# Designing a nanobody against a Burkholderiales substrate-binding protein

The target is a substrate-binding family protein from Burkholderiales, possibly a single domain of it.

Target sequence: MVFLAITPEGLPQTLSAAEKTGQPVWCGSNAISQEAFSAMTGSGLSRFDYALHPQDADTLAGALYTIAQHHPASIVWLETAPAADD

Starting nanobody, numbered sequentially rather than by an antibody scheme: QVQLVESGGGSVQPGESLRLSCQASGRISNILVMAWYRQAPGKQRELVARIYMNGRAKYGDSAWGRFTISRDNTRNTVYLQMTSLNVEDTAVYYCNGVFLDEGEDVDIDPYWGRGTQVTVSS

All structures and effects on binding described here come from computation, not from measurement.

## Candidate 1: leucine 32 to valine, asparagine 54 to glutamine

In the starting nanobody, Leu32 of CDR1 rests against target Pro12, Leu15 and Met40, while Asn54 of CDR2 touches target Glu19. The candidate underperforms badly in silico, so the start remains the running best. No reliable binding arrangement emerges. Valine may be too short to reach across that hydrophobic patch, although the longer glutamine could also be responsible.

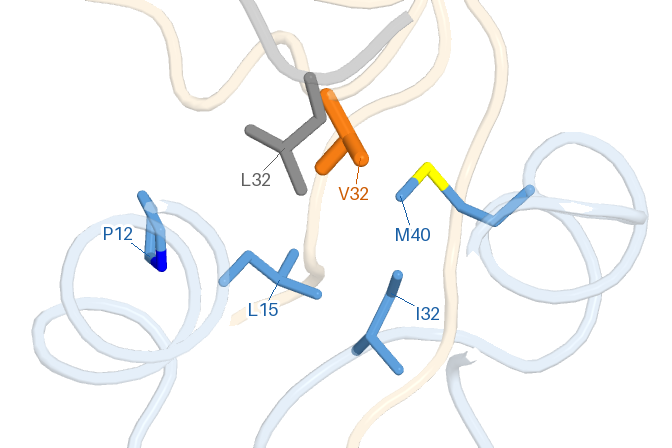
Leucine 32 to valine, overlaid on the earlier pose near target Pro12, Leu15 and Met40, with the old side chain gray, the new one orange and target residues blue. Each close-up shows one of several predicted models, with close polar atoms joined by dashes; the description keeps to bonds found in a majority of the models.

## Candidate 2: arginine 50 to glycine, valine 98 to glycine, isoleucine 108 to serine

Arg50 of CDR2 hydrogen-bonds to the backbone of target Ala39 and Thr41. In CDR3, Val98 covers target Ala36 and Met40, and Ile108 nestles among target Pro8, Leu11, Pro12 and Ile32. Predicted binding is sharply reduced, and the nanobody finds no convincing placement. Stripping polar and hydrophobic contacts together probably leaves too little to hold it.

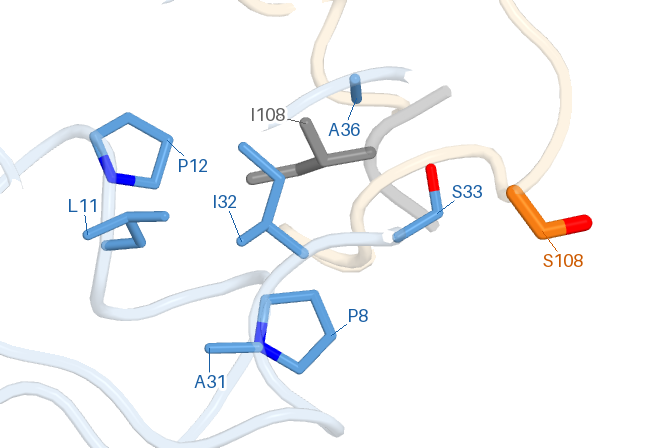
Isoleucine 108 to serine, overlaid on the earlier pose near target Pro8, Leu11, Pro12 and Ile32.

## Candidate 3: arginine 56 to lysine, isoleucine 108 to threonine

Arg56 of CDR2 donates a hydrogen bond to the backbone of target Gly42, and Ile108 occupies the patch around target Leu11. The pair is predicted to be strongly deleterious, with the docking left uncertain. Lysine keeps the charge but has less reach, while threonine brings a hydroxyl into nonpolar surroundings. Either could matter.

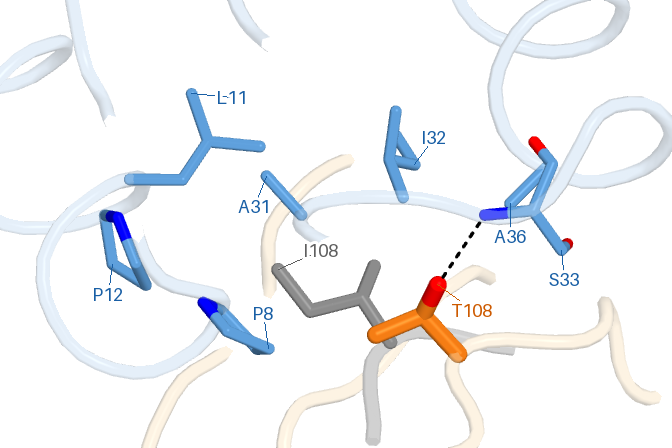
Isoleucine 108 to threonine, with target Pro8, Leu11, Pro12 and Ile32.

## Candidate 4: asparagine 30 to proline, arginine 50 to methionine

Asn30 of CDR1 leans on target Pro12, and Arg50 binds the target backbone at Ala39 and Thr41. In silico, this candidate underperforms by a wide margin and has no dependable pose. Methionine cannot donate arginine's hydrogen bonds, and proline may distort CDR1.

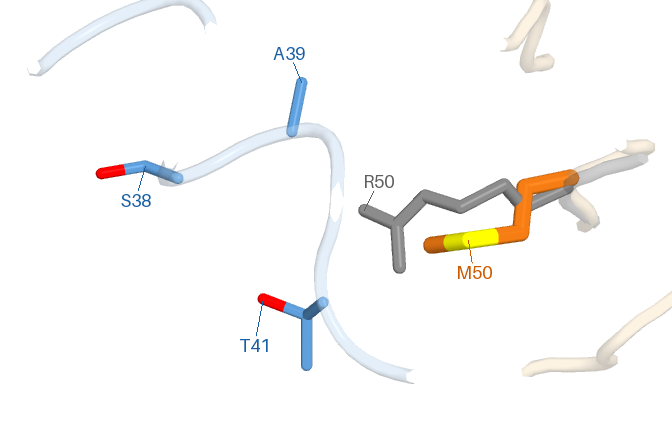
Arginine 50 to methionine, overlaid on the earlier pose near target Ser38, Ala39 and Thr41.

## Candidate 5: leucine 32 to methionine, valine 33 to leucine

These CDR1 neighbors both touch target Met40, and Leu32 also reaches target Pro12 and Leu15. Predicted binding is greatly reduced, and the complex cannot be modelled with confidence. Both replacements are hydrophobic, which suggests that shape matters here and that longer side chains crowd the surface.

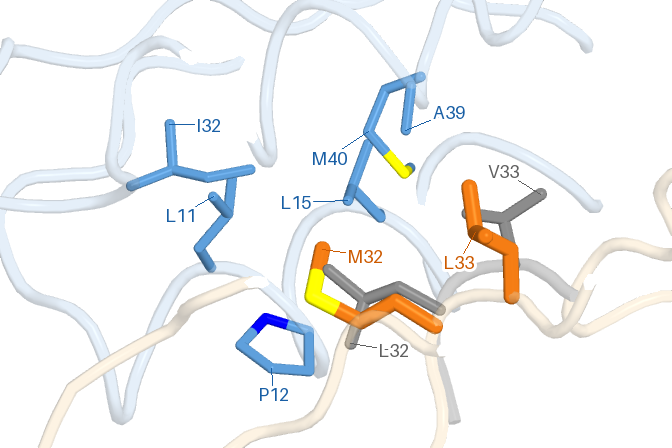
Leucine 32 to methionine and valine 33 to leucine, with target Pro12, Leu15 and Met40.

## Candidate 6: arginine 50 to tyrosine, isoleucine 108 to asparagine

Arg50 supplies hydrogen bonds to target Ala39 and Thr41, and Ile108 supplies nonpolar packing around target Leu11 and Ile32. The combination is predicted to be highly deleterious, with no trustworthy placement. Like serine and threonine, asparagine probably suits the greasy site at 108 poorly, though each has come with other changes.

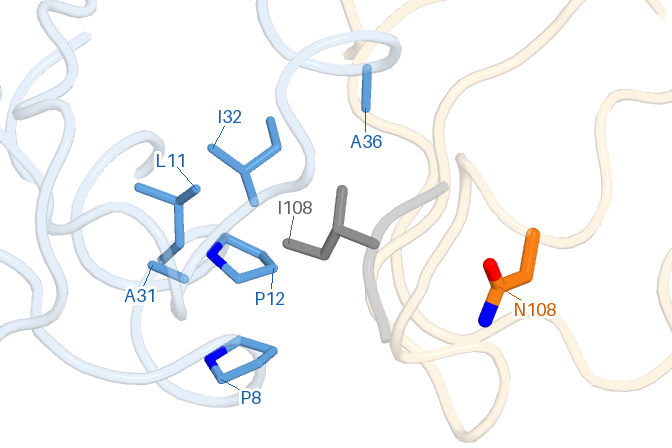
Isoleucine 108 to asparagine, overlaid on the earlier pose near target Pro8, Leu11, Pro12 and Ile32.

## Candidate 7: methionine 53 to phenylalanine, aspartate 109 to glycine, proline 110 to alanine

Met53 of CDR2 touches target Leu15. In CDR3, Asp109 only grazes target Ser33 and Ala36, and Pro110 lies against target Glu35 and Ala36. Predicted binding is essentially unchanged, and the start stays the running best.

Phe53 adds contact with target Glu19, and Ala110 keeps proline's partners. However, Arg50 loses its bond to target Thr41 and Val98 slips off target Met40, so gains and losses may cancel.

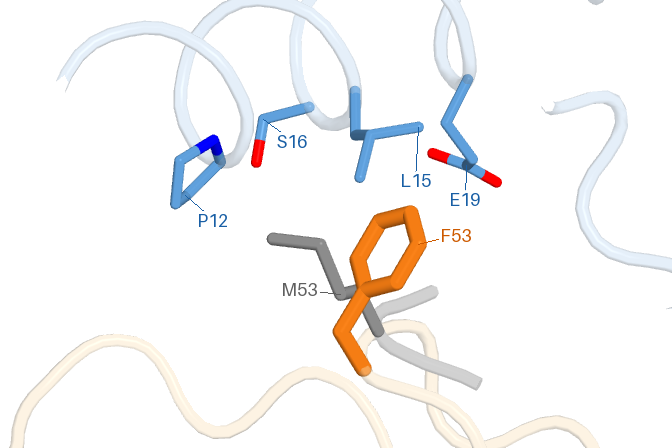
Methionine 53 to phenylalanine, with target Leu15 and Glu19.

## Candidate 8: tyrosine 52 to phenylalanine, aspartate 107 to histidine, proline 110 to alanine

Tyr52 of CDR2 lies along the target's Thr41–Ser43 loop and hydrogen-bonds to the Thr41 backbone. Asp107 of CDR3 brushes target Pro8, and Pro110 meets target Glu35 and Ala36. The candidate outperforms the start in silico and becomes the running best, carrying all three changes forward.

Phe52 still covers target Gly42 and Ser43, so the hydroxyl appears dispensable. His107 remains peripheral, and Ala110 keeps the same partners. Asp109 gains a hydrogen bond to target Ser33, despite now sitting near the like-charged target Glu35. A subtle resettling of CDR3 may help, but no change is isolated.

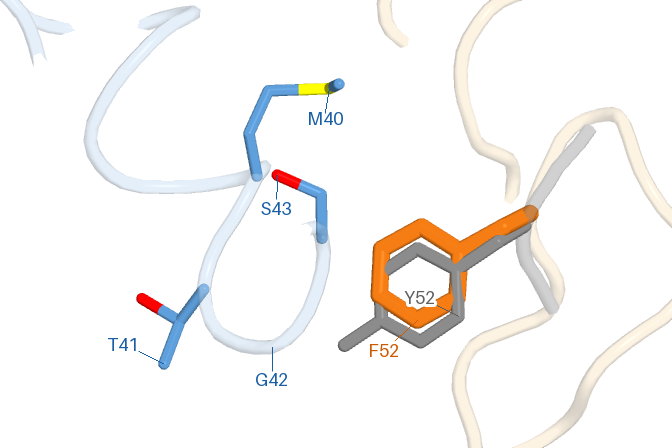
Tyrosine 52 to phenylalanine, with target Thr41, Gly42 and Ser43.

## Candidate 9: phenylalanine 52 to leucine, aspartate 109 to isoleucine, alanine 110 to leucine

Phe52 covers target Gly42 and Ser43, Asp109 bonds to target Ser33, and Ala110 sits against target Glu35 and Ala36. Together the changes are predicted to be severely deleterious, and no clear binding mode remains. Losing the flat ring, losing the hydrogen bond and crowding the target helix are all plausible causes.

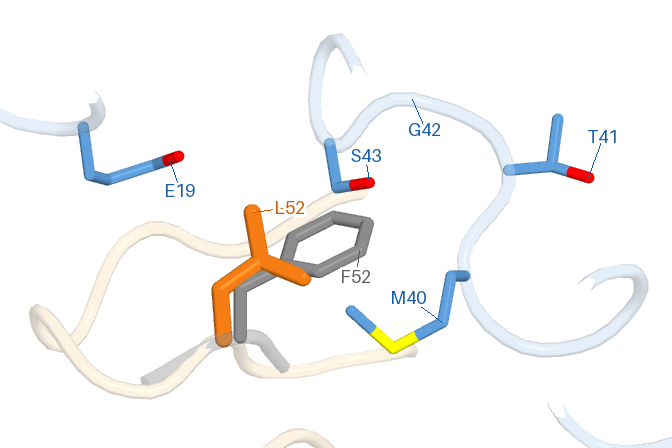
Phenylalanine 52 to leucine, with target Met40, Gly42 and Ser43.

## Candidate 10: valine 33 to alanine, isoleucine 108 to tyrosine

Val33 contacts target Met40. Ile108 fills the patch of target Pro8, Leu11, Pro12 and Ile32, and its backbone pairs with that of target Ser33. Predicted binding is improved, and both changes enter the running best.

Tyr108 lies on target Leu11, Pro12 and Ile32 and adds a backbone bond to target Ala31. Ala33 hardly reaches target Met40, but Leu32 now meets target Leu11 and Met53 meets target Pro12, while a few other contacts lapse. The broad ring and the smaller residue at 33 may together allow closer seating.

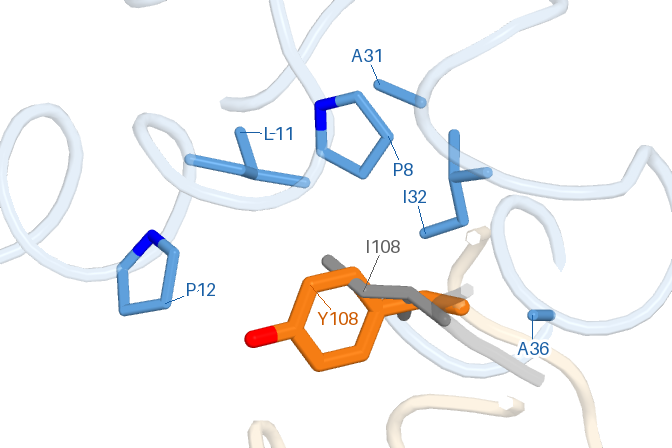
Isoleucine 108 to tyrosine, with target Leu11, Pro12, Ala31 and Ile32.

## Candidate 11: asparagine 54 to leucine, tyrosine 108 to tryptophan

Asn54 now hydrogen-bonds to target Glu19, and Tyr108 rests on target Leu11, Pro12 and Ile32. This pair is predicted to be beneficial, giving a new running best with Leu54 and Trp108.

Leu54 spreads over target Ser16, Glu19 and Lys20, probably using the nonpolar stretches of those side chains. Its backbone and that of Met53 bond to target Glu19, so the carboxylate still has partners. Trp108 keeps tyrosine's contacts, packs against target Pro8 and hydrogen-bonds to that residue's backbone.

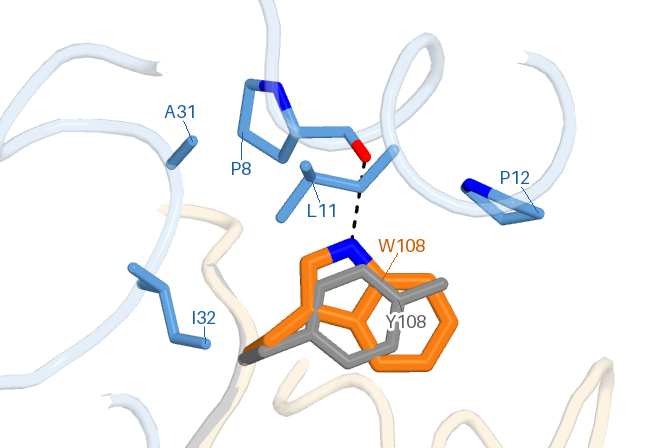
Tyrosine 108 to tryptophan, with target Pro8, Leu11, Pro12 and Ile32.

## Candidate 12: leucine 54 to serine, histidine 107 to glutamate, aspartate 109 to glycine

Leu54 spans target Ser16, Glu19 and Lys20, His107 skims the target near Ser33, and Asp109 bonds to that serine. The candidate falls far behind the running best in silico.

Ser54 bonds to target Glu19 but leaves Ser16 and Lys20 uncovered, and the backbone bonds from Met53 and Gly55 to that glutamate vanish. Glu107 touches target Ser33, while Gly109 loses the bond to it. A new salt bridge from Arg56 to target Glu19 apparently cannot compensate.

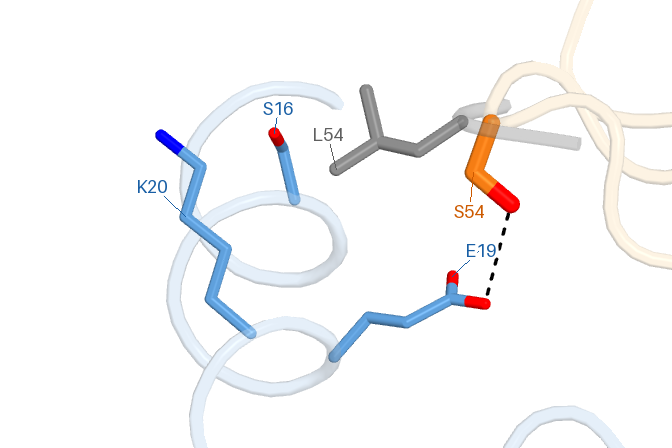
Leucine 54 to serine, with target Ser16, Glu19 and Lys20.

## Candidate 13: arginine 50 to tyrosine, leucine 54 to tyrosine

Arg50 bonds to the backbone of target Ala39 and Thr41, and Leu54 lies on the target helix around Glu19. Predicted binding is heavily reduced.

Tyr50 keeps the bond to target Ala39 but not to Thr41. Tyr54 gains target Leu15, yet loses Lys20 and the backbone bond to Glu19. CDR1 also sheds contacts, suggesting that the bulky rings disturb how the nanobody sits.

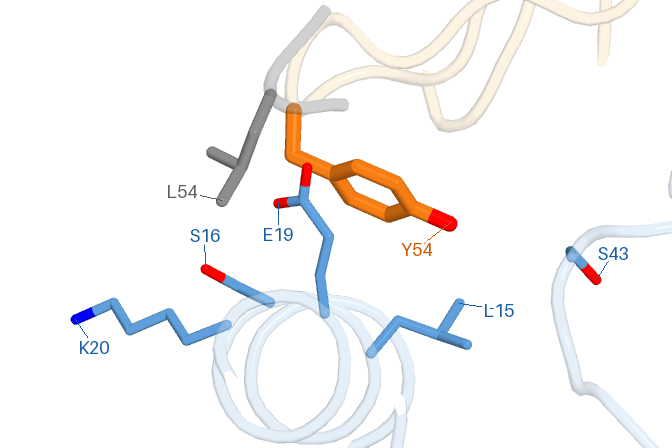
Leucine 54 to tyrosine, with target Leu15, Ser16, Glu19 and Lys20.

## Candidate 14: phenylalanine 52 to glycine, glycine 55 to aspartate

Phe52 now covers target Met40, Gly42 and Ser43, and the backbone of Gly55 in CDR2 bonds to target Glu19. The changes are predicted to be very deleterious. Neither new residue keeps a stable contact with the target. Removing the ring probably leaves a gap, while aspartate brings a negative charge toward the glutamate.

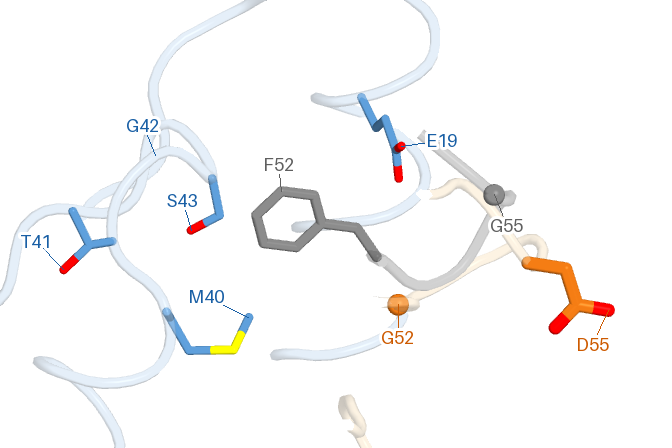
Phenylalanine 52 to glycine and glycine 55 to aspartate, with target Glu19, Met40, Gly42 and Ser43.

## Candidate 15: leucine 54 to tyrosine, aspartate 109 to arginine

Leu54 contacts target Ser16, Glu19 and Lys20, while Asp109 bonds to target Ser33 close to the acidic Glu35. This candidate underperforms in silico, though less drastically.

Tyr54 touches only target Glu19. Arg109 might seem a natural partner for target Glu35, but it forms no salt bridge and gives up the Ser33 bond. Reversing a charge is unlikely to help unless the side chain meets its partner.

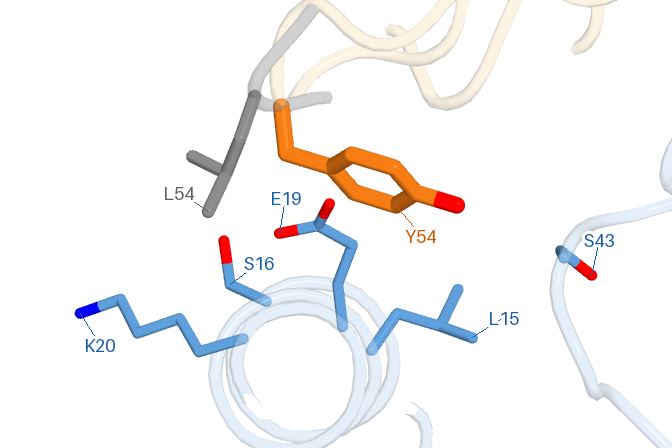
Leucine 54 to tyrosine, with target Ser16, Glu19 and Lys20.

## Candidate 16: valine 98 to arginine, aspartate 109 to asparagine

Val98 sits against target Ala36 and Met40, and Asp109 bonds to target Ser33. Predicted binding is much reduced. The nanobody docks differently, with Arg98 just grazing target Ala84 and Asn109 making no lasting contact. A long, charged side chain probably cannot fit valine's nonpolar site.

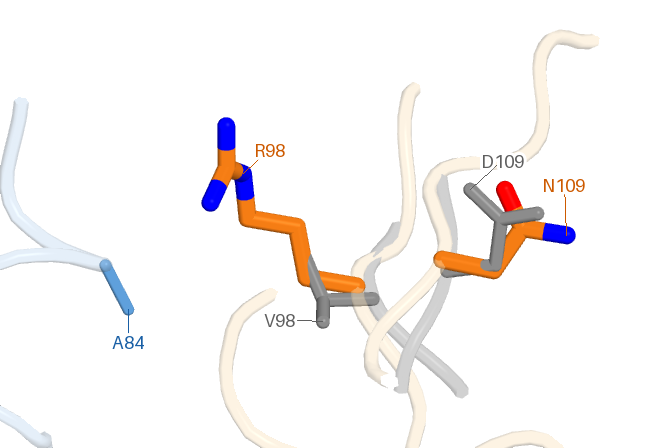
Valine 98 to arginine and aspartate 109 to asparagine, with the binders superimposed and target Ala84 drawn.

## Candidate 17: lysine 58 to glycine, tryptophan 108 to tyrosine

Lys58 of CDR2 lightly brushes target Thr41 and Gly42, while Trp108 fills its hydrophobic patch and bonds to the backbone of target Pro8. The pair is predicted to be neutral, and the running best keeps Lys58 and Trp108.

Gly58 makes no stable contact. Tyr108 loses the bond to target Pro8 but retains the packing and the backbone pairing with target Ala31 and Ser33. Either ring seems adequate, which hints that Leu54 mattered more in candidate 11.

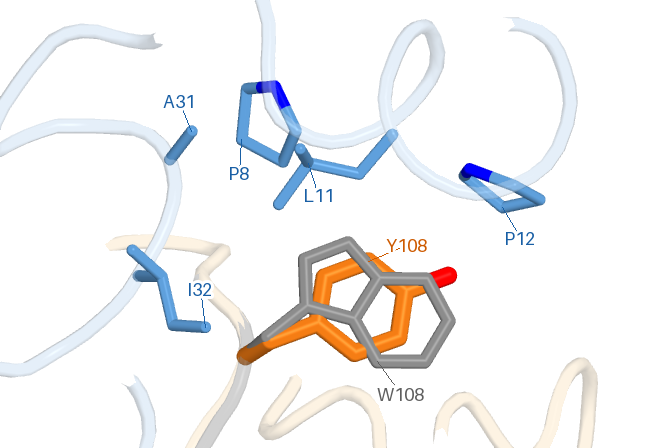
Tryptophan 108 to tyrosine, with target Pro8, Leu11, Pro12 and Ile32.

## Candidate 18: leucine 32 to tryptophan, phenylalanine 52 to leucine, valine 98 to phenylalanine

All three original residues touch target Met40. Leu32 also meets target Leu11, Pro12 and Leu15, Phe52 meets target Gly42 and Ser43, and Val98 meets target Ala36. The candidate underperforms severely in silico and yields no credible pose. The added rings probably overfill the space around the methionine, and Leu52 may cover the target loop less well.

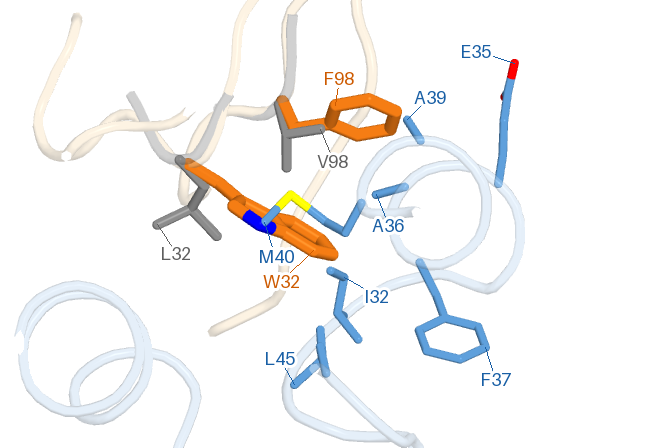
Leucine 32 to tryptophan and valine 98 to phenylalanine, overlaid on the earlier pose near target Ile32, Ala36 and Met40.

## Candidate 19: leucine 32 to arginine, valine 106 to glycine

Leu32 lies among target Leu11, Pro12, Leu15 and Met40, and Val106 of CDR3 touches target Pro8. Predicted binding drops steeply, with no well-defined complex. Burying a charge among hydrophobic residues is a likely cause, though glycine also removes packing and may loosen CDR3.

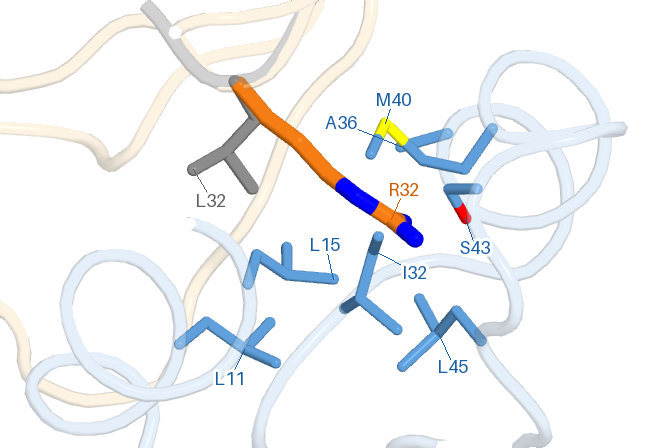
Leucine 32 to arginine, overlaid on the earlier pose near target Leu11, Leu15 and Met40.

## The best design and what this target wants

Candidate 11 is the best overall. It far outperforms the start in silico and has a confidently modelled interface. It carries valine 33 to alanine, tyrosine 52 to phenylalanine, asparagine 54 to leucine, aspartate 107 to histidine, isoleucine 108 to tryptophan and proline 110 to alanine.

Final sequence: QVQLVESGGGSVQPGESLRLSCQASGRISNILAMAWYRQAPGKQRELVARIFMLGRAKYGDSAWGRFTISRDNTRNTVYLQMTSLNVEDTAVYYCNGVFLDEGEDVHWDAYWGRGTQVTVSS

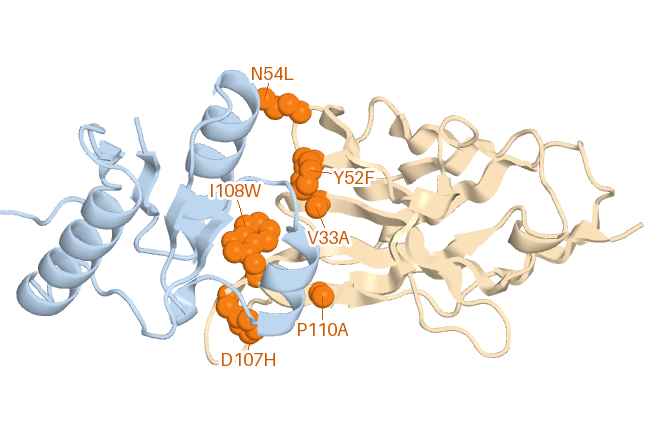
The final complex, with the target pale blue, the binder pale orange and side chains that differ from the start as orange spheres.

Because every candidate combines changes, preferences at single positions are inferences. The predictions favor a closely fitted hydrophobic center. Binder position 108 suits tryptophan or tyrosine, lying against target Pro8, Leu11, Pro12 and Ile32 while its backbone pairs with target Ala31 and Ser33. Around target Met40, the favored binder residues are leucine at 32, alanine at 33, valine at 98 and phenylalanine at 52. Leucine at 54 suits the target helix at Ser16, Glu19 and Lys20.

At the rim, the predictions favor keeping the hydrogen bonds. Binder Arg50 and Arg56 reach the target backbone at Ala39, Thr41 and Gly42, the backbone of binder residues 53 to 56 engages target Glu19, and binder Asp109 meets target Ser33.

They disfavor small polar residues at binder position 108, extra bulk or charge at 32 and 98, loss of the ring at 52, serine or tyrosine at 54, an acid at 55 and replacement of Arg50.